The target was a MADF domain-containing protein from Obtectomera, possibly a single domain of it.

Target sequence: MACSKEKEVLFNVLDLYRDMPYLWLKSHKDYSNQPLRTEGFRVLLEIYKTFDEKATVKTIKNKLMNMRTNANARFANELAAVFSRV

Starting binder: GPEELAQQIVSLNNEVLDEVDESDEEVSAEEIVEKIAKRIEEKLLKKTKDPKERKLIKLYLKVLKKEGPDLLENVPVFLFQGKLVKAVAEEANN

Predicted complex (target, then binder):
């Protein structure tokens, strides 16, 4: 589980990541634009480095991937709770 | 039970998302939603006889078809899932 400071930094990363659809929206015209993708991840990394100065682009990519895994588990639990109430 | 049904729905939902993510093909948000809906209809709804369970599956599908494309276009996939469940909860309260 991420510490309180890391959670705050990751929220800031997510806010900016959302505004970079070429990093996650496969139908985006720039999805395969490698220079733009490289610059996008560099900007996200600079935010994350306020928490972990030694982080690399691989670090932030892994953090974004882990958020997907955690969201999948939360998705199932929350849906089950909704179904139990109906 | 409701826990197993939810897990089955989420498993099918994620199967399609993983297939889309691994594919090199360009896929629209509406196409993704239709793939998910078709997978759930064919693999789960058609095989489910219990009326309460059928109602829950249809509730999920209704919200997915209504809200899913806009959610997918406005947020990354891992935020989509949480927002979709919230929308299902809101529909269930109506």
């Amino acid at each position: 589980m991420a510490c309180s400071k890391e959670k705050e930094v990751l929220f800031n990363v997510l806010d900016l990541y959302r505004d970079m659809p070429y990093l996650w929206l496969k139908s985006h015209k720039d999805y395969s634009n490698q220079p733009l993708r490289t610059e996008g991840f560099r900007v996200l990394l600079e935010i994350y480095k306020t928490f972990d100065e030694k982080a690399t682009v691989k670090t932030i990519k892994n953090k974004l991937m882990n958020m997907r895994t955690n969201a999948n588990a939360r998705f199932a639990n929350e849906l089950a709770a909704v179904f139990s109430r109906v | 039970g409701p826990e197993e049904l939810a897990q089955q729905i989420v498993s099918l939902n994620n199967e399609v998302l993983d297939e889309v993510d691994e594919s090199d093909e360009e896929v629209s948000a509406e196409e993704i939603v239709e793939k998910i809906a078709k997978r759930i209809e064919e693999k789960l709804l058609k095989k489910t006889k219990d009326p309460k369970e059928r109602k829950l599956i249809k509730l999920y599908l209704k919200v997915l078809k209504k809200e899913g494309p806009d959610l997918l276009e406005n947020v990354p996939v891992f935020l989509f899932q949480g927002k979709l469940v919230k929308a299902v909860a809101e529909e269930a309260n109506n």

All structures and changes in binding described here came from computation, not measurement.

In the first round, given glycine in place of Ala89, the binder was predicted to bind about as strongly as before. Ala89, in its fourth helix, had rested against the target's Val82; glycine gave up that contact but made a backbone hydrogen bond to the target's Arg85. The two effects may have cancelled. The starting design remained the template, the best design so far and the basis for further replacements.

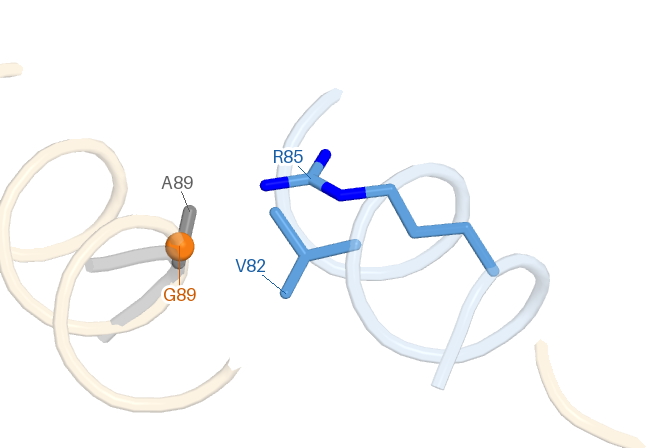
Glycine in place of Ala89, with the old side chain gray, the new residue orange and the target's Val82 and Arg85 blue. These views use one predicted model apiece and draw its polar contacts as dashes; the text counts only contacts that most of the models share.

Phenylalanine in place of Ala6, in the binder's first helix, seemed to hurt predicted binding severely. The alanine methyl had nestled among the target's Leu79, Ala80 and Phe83, whereas the variant could not be placed reliably on the target. The site was hydrophobic, but probably too tight for a ring. The replacement was dropped.

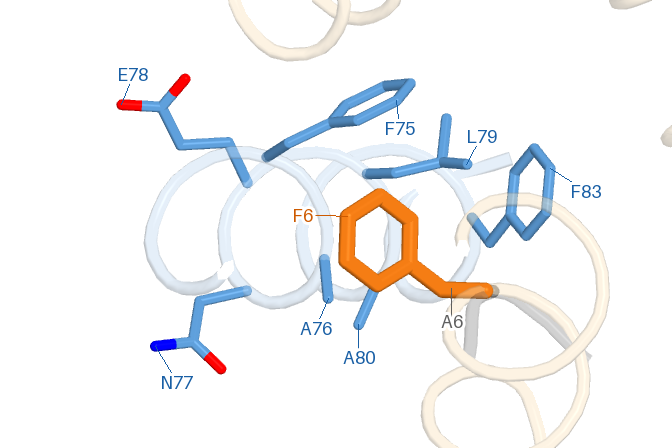
Phenylalanine in place of Ala6, overlaid on the template's pose beside the target's Leu79, Ala80 and Phe83.

With tyrosine in place of Ala6, computed affinity turned out far lower than the template's. Again no dependable bound arrangement emerged, and the variant was set aside. That two aromatic residues of different polarity fared alike pointed to bulk as the difficulty.

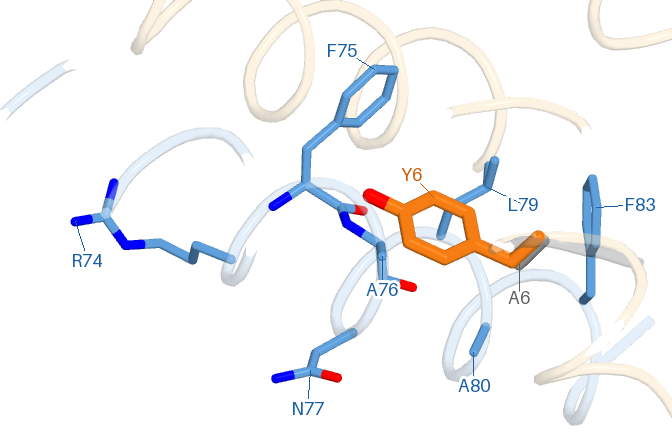
Tyrosine in place of Ala6, overlaid on the template's pose near the target's Ala76, Leu79, Ala80 and Phe83.

Modeling suggested that, with phenylalanine in place of Val75, the binder gained affinity. This residue lay in the loop before the fourth helix, where valine had only grazed the target's Arg18 and Trp24. Phenylalanine settled against Arg18, and a broad aromatic face plausibly suited the long, flat-ended arginine side chain better. This design became the template.

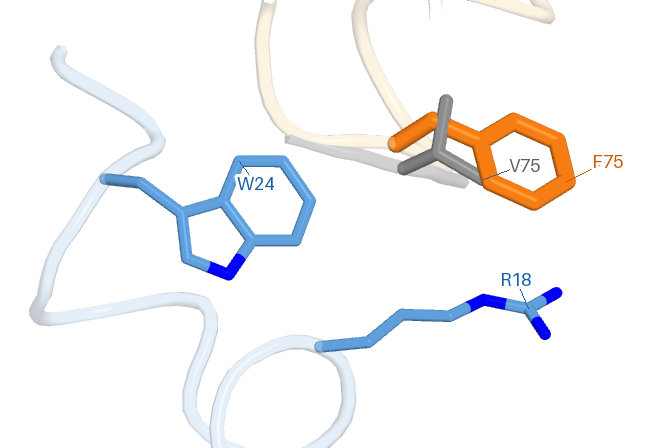
Phenylalanine in place of Val75, with the target's Arg18 and Trp24.

As for tryptophan in place of Asp21, the binder ended up with weaker predicted binding. The aspartate, late in the first helix, had formed a salt bridge with the target's Arg68. Tryptophan instead lay against the target's Lys26, with a backbone hydrogen bond to it, which apparently did not repay the lost charge pair. Asp21 stayed.

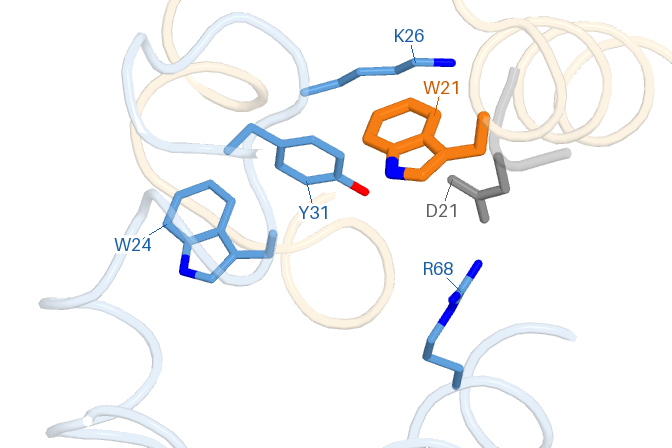
Tryptophan in place of Asp21, with the target's Trp24, Lys26, Tyr31 and Arg68.

When the binder carried serine in place of Pro2, tryptophan in place of Asp21 and tyrosine in place of Ala92, it was expected to bind far less strongly. Serine kept proline's contact with the target's Phe83 but not with Ser84, and the salt bridge to the target's Arg68 vanished again. Fresh contacts, from the binder's Tyr92 to the target's Val86 and from its Glu3 to the target's Ala80, did not rescue the design. The loss could not be apportioned among the replacements, and none was kept.

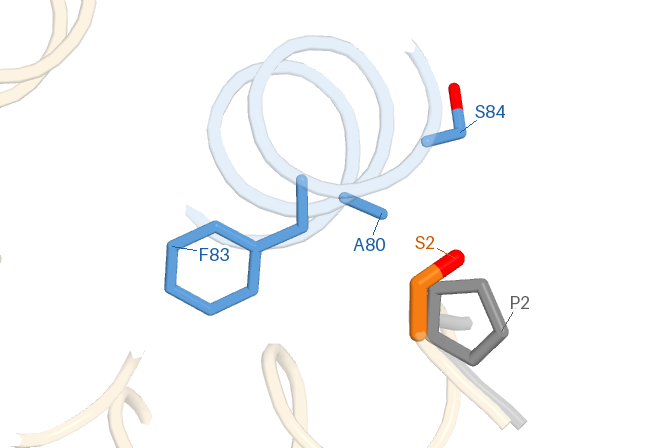
Serine in place of Pro2, with the target's Ala80, Phe83 and Ser84.

Together, tryptophan in place of Glu3, phenylalanine in place of Ala6 and tryptophan in place of Tyr60 appeared very harmful to modelled binding. No trustworthy complex was obtained. In the template, Glu3 had skimmed the target's Ala80 and Ser84, while Tyr60 had leaned on the target's Phe75 and Leu79. Because phenylalanine at position 6 had been so damaging alone, the round said little about either tryptophan. The template stood.

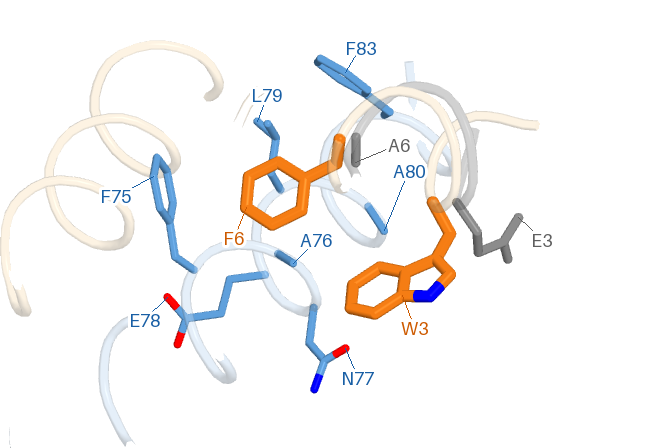
Phenylalanine in place of Ala6 and tryptophan in place of Glu3, overlaid on the template's pose by the target's Leu79, Ala80 and Phe83.

Predicted affinity with lysine in place of Pro2 came out essentially unchanged. At the start of the first helix, proline had touched the target's Phe83 and Ser84. Lysine lost Ser84, but stayed against Phe83 and hydrogen-bonded to its backbone, seemingly an even exchange. The template was left as it was.

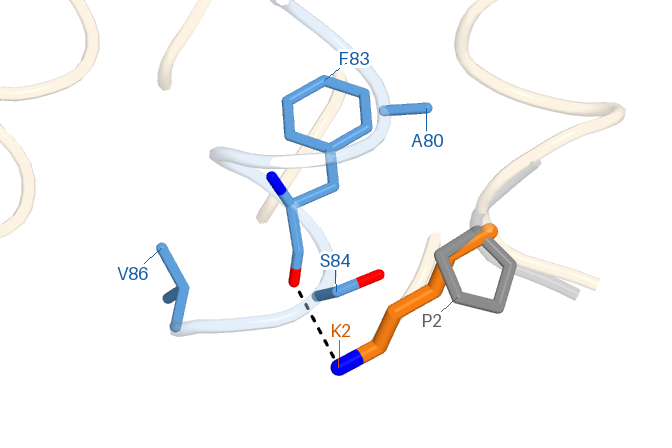
Lysine in place of Pro2, with the target's Phe83, Ser84 and Val86.

Modeling indicated that, with phenylalanine in place of Tyr60, the binder retained its affinity. From the third helix, either ring met the target's Phe75 and Leu79, so the hydroxyl appeared dispensable. The binder's Pro76 also picked up contact with the target's Arg18, without evident benefit, and the template kept its tyrosine.

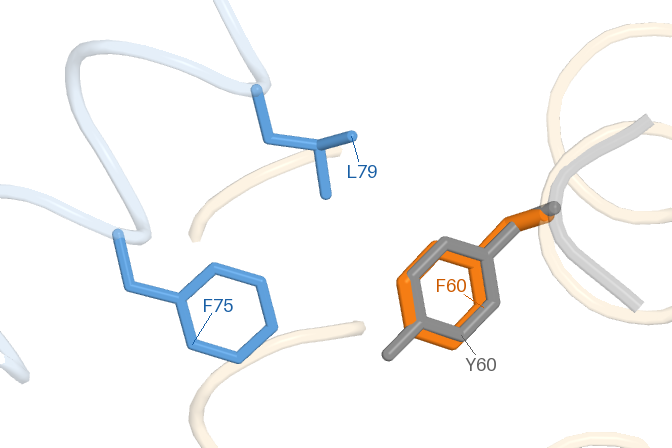
Phenylalanine in place of Tyr60, with the target's Phe75 and Leu79.

As for aspartate in place of Glu26, glutamate in place of Leu56 and aspartate in place of Ala92, the binder was predicted to bind far worse, and its position on the target became uncertain. Its Glu26 and Ala92 had hardly reached the target, but Leu56, in the third helix, had covered the target's Phe83 and Val86. A carboxylate against that nonpolar patch was the likeliest cause, though it was not tested alone. All three were discarded.

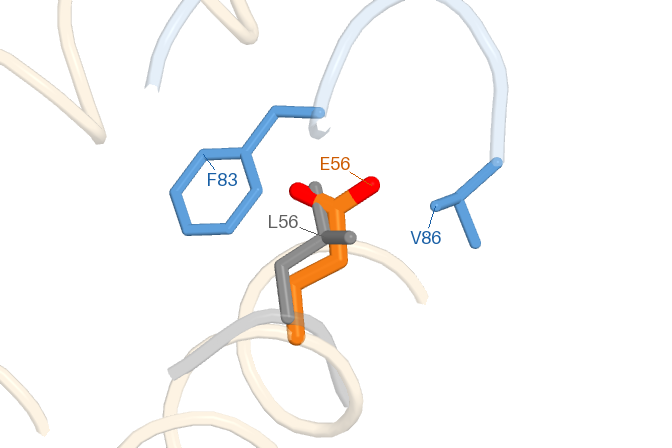
Glutamate in place of Leu56, overlaid on the template's pose with the target's Phe83 and Val86.

Given lysine in place of Pro2, glycine in place of Glu25 and isoleucine in place of Phe78, the binder was predicted to bind far more strongly. Lys2 hydrogen-bonded to the target's backbone at Phe83 and Val86. Ile78, in the fourth helix, kept the ring's contacts with the target's Leu14, Met67 and Arg68 while giving up Tyr17. Gly25, like the glutamate, scarcely met the target's Lys26, but its loop neighbours engaged that lysine, Ser23 through an added hydrogen bond and Val27 through packing.

Glycine may have let the loop settle, and isoleucine may have fitted its site more comfortably. Lysine alone had made little difference, but no single replacement could be credited. All three entered the template.

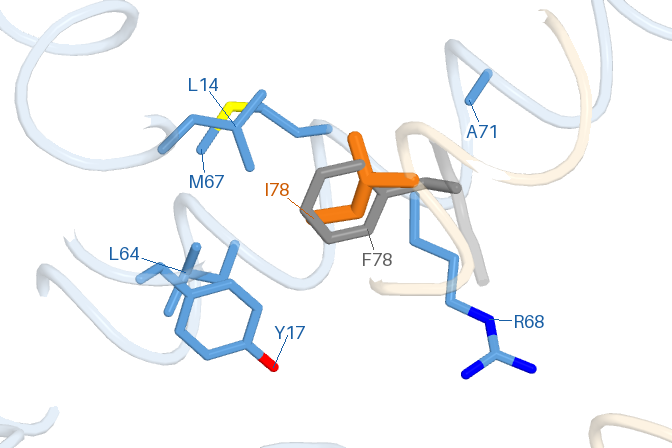
Isoleucine in place of Phe78, with the target's Leu14, Tyr17, Met67 and Arg68.

The combination of phenylalanine in place of Leu17, leucine in place of Ile78 and glutamine in place of Ala89 seemed to hurt computed binding. Each new residue kept its predecessor's target partners, so the direct contacts did not explain the decline. Elsewhere, the binder's Asn13 and Val27 parted from the target's Phe75 and Lys26, respectively, and its Gln81 lost a hydrogen bond to the target's Asn72, suggesting a shift in seating. The variant was not retained.

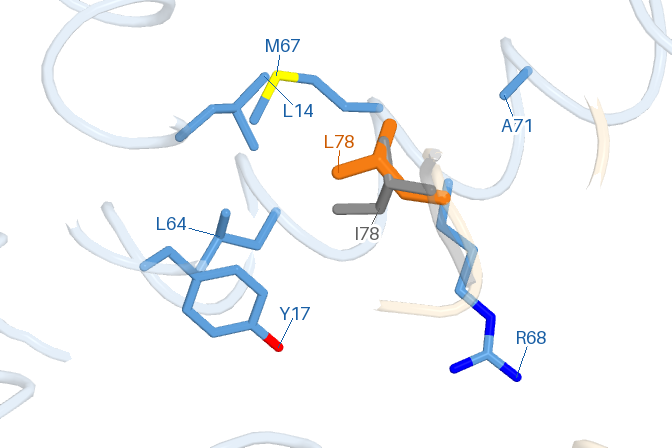
Leucine in place of Ile78, with the target's Leu14, Met67 and Arg68.

With phenylalanine in place of Ile9, lysine in place of Ser28 and glutamate in place of Ala92, predicted affinity turned out much lower. Phe9 still met the target's Leu79 and Phe83, Glu92 reached the target's Val86, and Lys28 found no lasting partner. Along the binder's first helix, however, Ala6 left the target's Phe83, and Val10 and Asn13 left its Phe75, while contacts appeared with its Ala76 and Asn72. The larger ring may have displaced the helix. The template was unchanged.

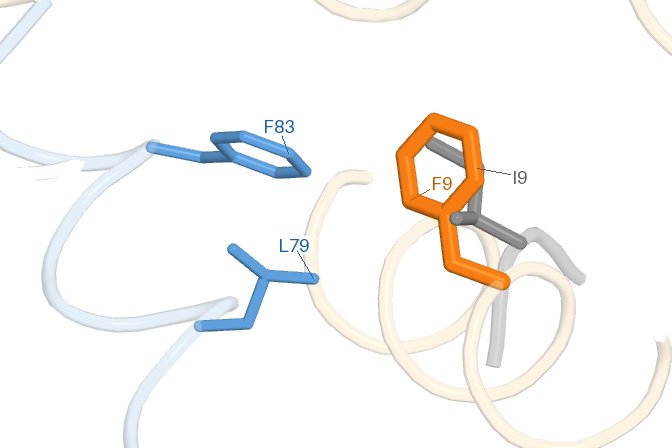
Phenylalanine in place of Ile9, with the target's Leu79 and Phe83.

Modeling suggested that, with isoleucine in place of Glu73, alanine in place of Pro76 and isoleucine in place of Val85, the binder lost much of its affinity. No convincing complex emerged. Glu73 had been peripheral, but Pro76 had sat against the target's Tyr17, Arg18 and Trp24, and Val85 against the target's Phe75, Glu78 and Leu79. Losing the rigid proline or crowding the valine's site could each have been responsible. None was carried forward.

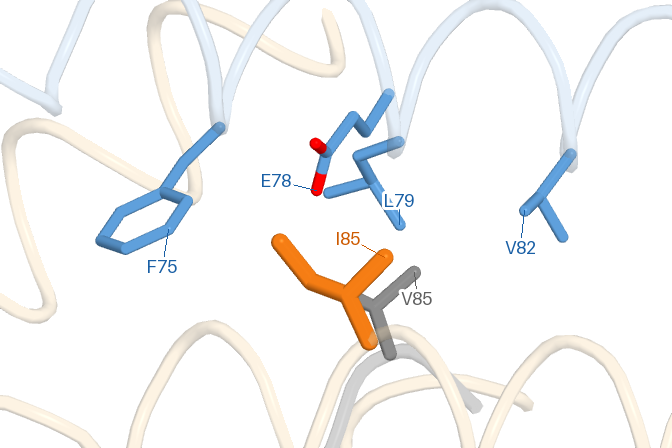
Isoleucine in place of Val85, overlaid for comparison, with the target's Phe75, Glu78, Leu79 and Val82.

As for glutamate in place of Gly25, valine in place of the binder's Phe75 and valine in place of Ile78, predicted binding ended up far worse. Val78 touched the target's Met67 and Arg68 but fell short of Leu14, and the binder's Ser23 and Val27 lost their added hold on the target's Lys26. Val75 still met the target's Arg18, but the binder's Lys83 now lay near that like charge. Any of these changes could have contributed, and the template held.

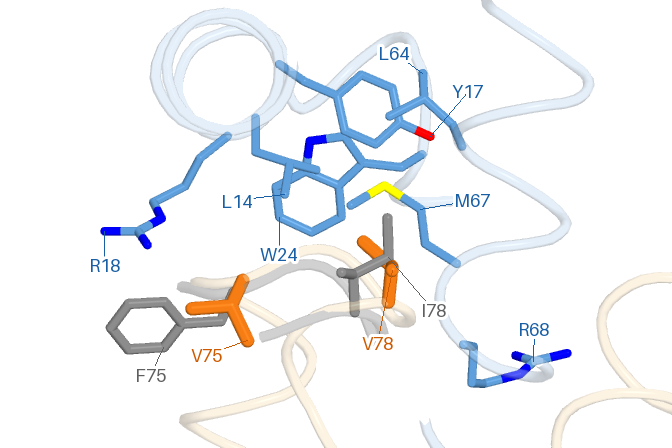
Valines in place of the binder's Ile78 and Phe75, with the target's Leu14, Arg18, Met67 and Arg68.

With valine in place of Phe75 as its only replacement, the binder was expected to bind less strongly. Both residues contacted the target's Arg18, so the advantage presumably lay in the ring's broader surface, and phenylalanine stayed. The loss was smaller than in the preceding round, implying that Glu25, Val78 or both had done additional harm there.

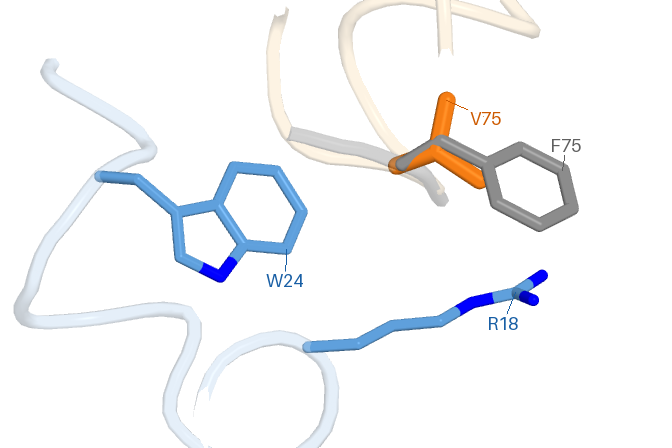
Valine in place of the binder's Phe75, with the target's Arg18 and Trp24.

Arginine in place of Ala6 appeared to weaken modelled binding. It kept contact with the target's Leu79 and Ala80 but exchanged Phe83 for Ala76, and the binder's Lys2 also stopped resting on Phe83. A flexible chain could perhaps bend out of a site where the aromatic rings had fared much worse, but alanine remained preferable and was kept.

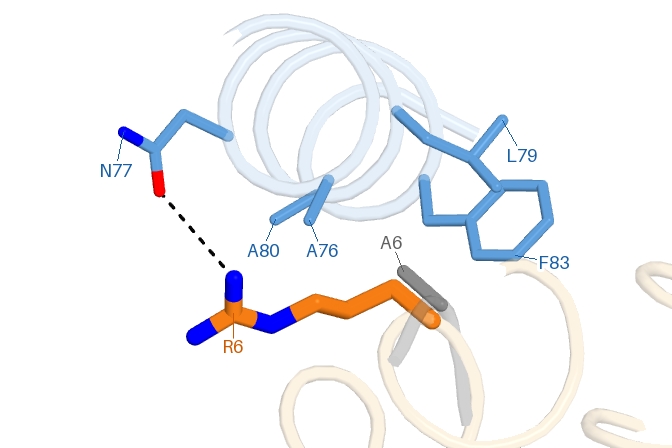
Arginine in place of Ala6, with the target's Ala76, Leu79, Ala80 and Phe83.

Computed affinity with isoleucine in place of Leu56, alanine in place of Val77 and valine in place of Ala89 proved far lower. Ile56 held the target's Phe83 but lost Val86, Ala77 only brushed the target's Arg68 where valine had pressed against it, and Val89 stayed on the target's Val82. Contacts along the binder's first helix also changed, with Leu5 and Asn13 leaving the target's Phe83 and Phe75. Modest changes of shape seemed together to have unsettled the fit, and they were dropped.

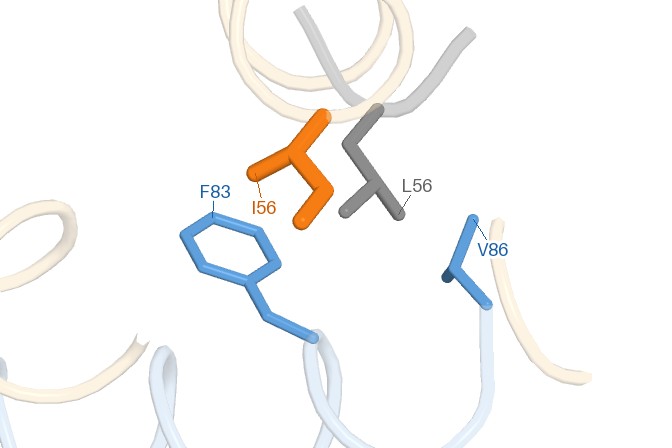
Isoleucine in place of Leu56, with the target's Phe83 and Val86.

Modeling indicated that, with aspartate in place of Glu3, glutamine in place of Ala6 and phenylalanine in place of Glu73, the binder lost a great deal of affinity. The shorter Asp3 no longer held the target's Ala80, and Gln6, like arginine, traded the target's Phe83 for Ala76. Phe73 remained at the fringe of the target's Trp24 and Leu25, while contacts elsewhere with the target's Phe75 and Lys26 were lost. Crowding at position 6 was again a plausible contributor, and the template stayed.

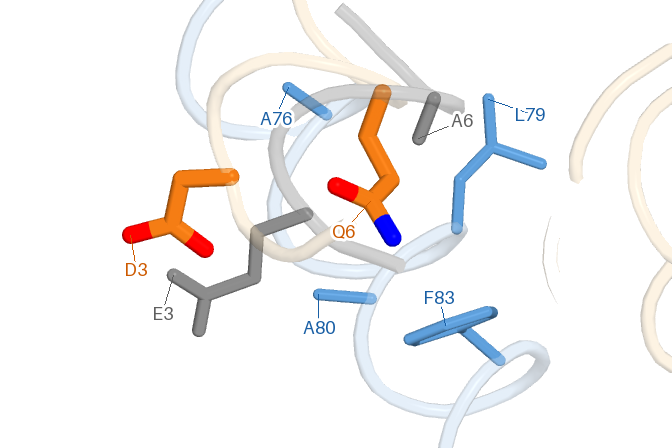
Glutamine in place of Ala6 and aspartate in place of Glu3, with the target's Ala76, Leu79, Ala80 and Phe83.

The best design overall carried lysine in place of Pro2, glycine in place of Glu25, phenylalanine in place of Val75 and isoleucine in place of Phe78. It was predicted to bind far better than the starting binder, through a confidently modelled interface.

Final binder: GKEELAQQIVSLNNEVLDEVDESDGEVSAEEIVEKIAKRIEEKLLKKTKDPKERKLIKLYLKVLKKEGPDLLENFPVILFQGKLVKAVAEEANN

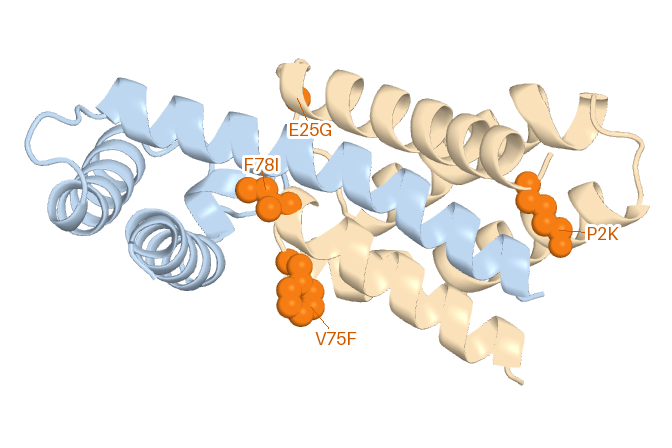
The final complex, with the target pale blue, the binder pale orange and side chains differing from the start as orange spheres.

The predictions favored a close, largely nonpolar fit along the target's stretch bearing Phe75, Leu79, Val82, Phe83 and Val86, supplied by the binder's Leu5, Ala6, Ile9, Val10, Leu56, Tyr60, Val85 and Ala89. Position 6 did best small, position 60 accepted tyrosine or phenylalanine, and position 89 alanine or glycine. Around the target's Leu14, Arg18 and Met67, they favored an aromatic ring at binder position 75 and, on the evidence of combined replacements only, proline at 76 and isoleucine at 78. Polar contacts completed the preferred interface: the binder's Asp18 and Asp21 paired with the target's Arg68, its Gln81 hydrogen-bonded to the target's Asn72, and its Gly25 loop held the target's Lys26.

The predictions disfavored bulk at binder position 6 and trading the Asp21 salt bridge for aromatic contact. Less certainly, they argued against a charge at 56 or a ring at 9, and against combinations that kept local contacts while loosening the first helix from the target's Phe75 and Phe83.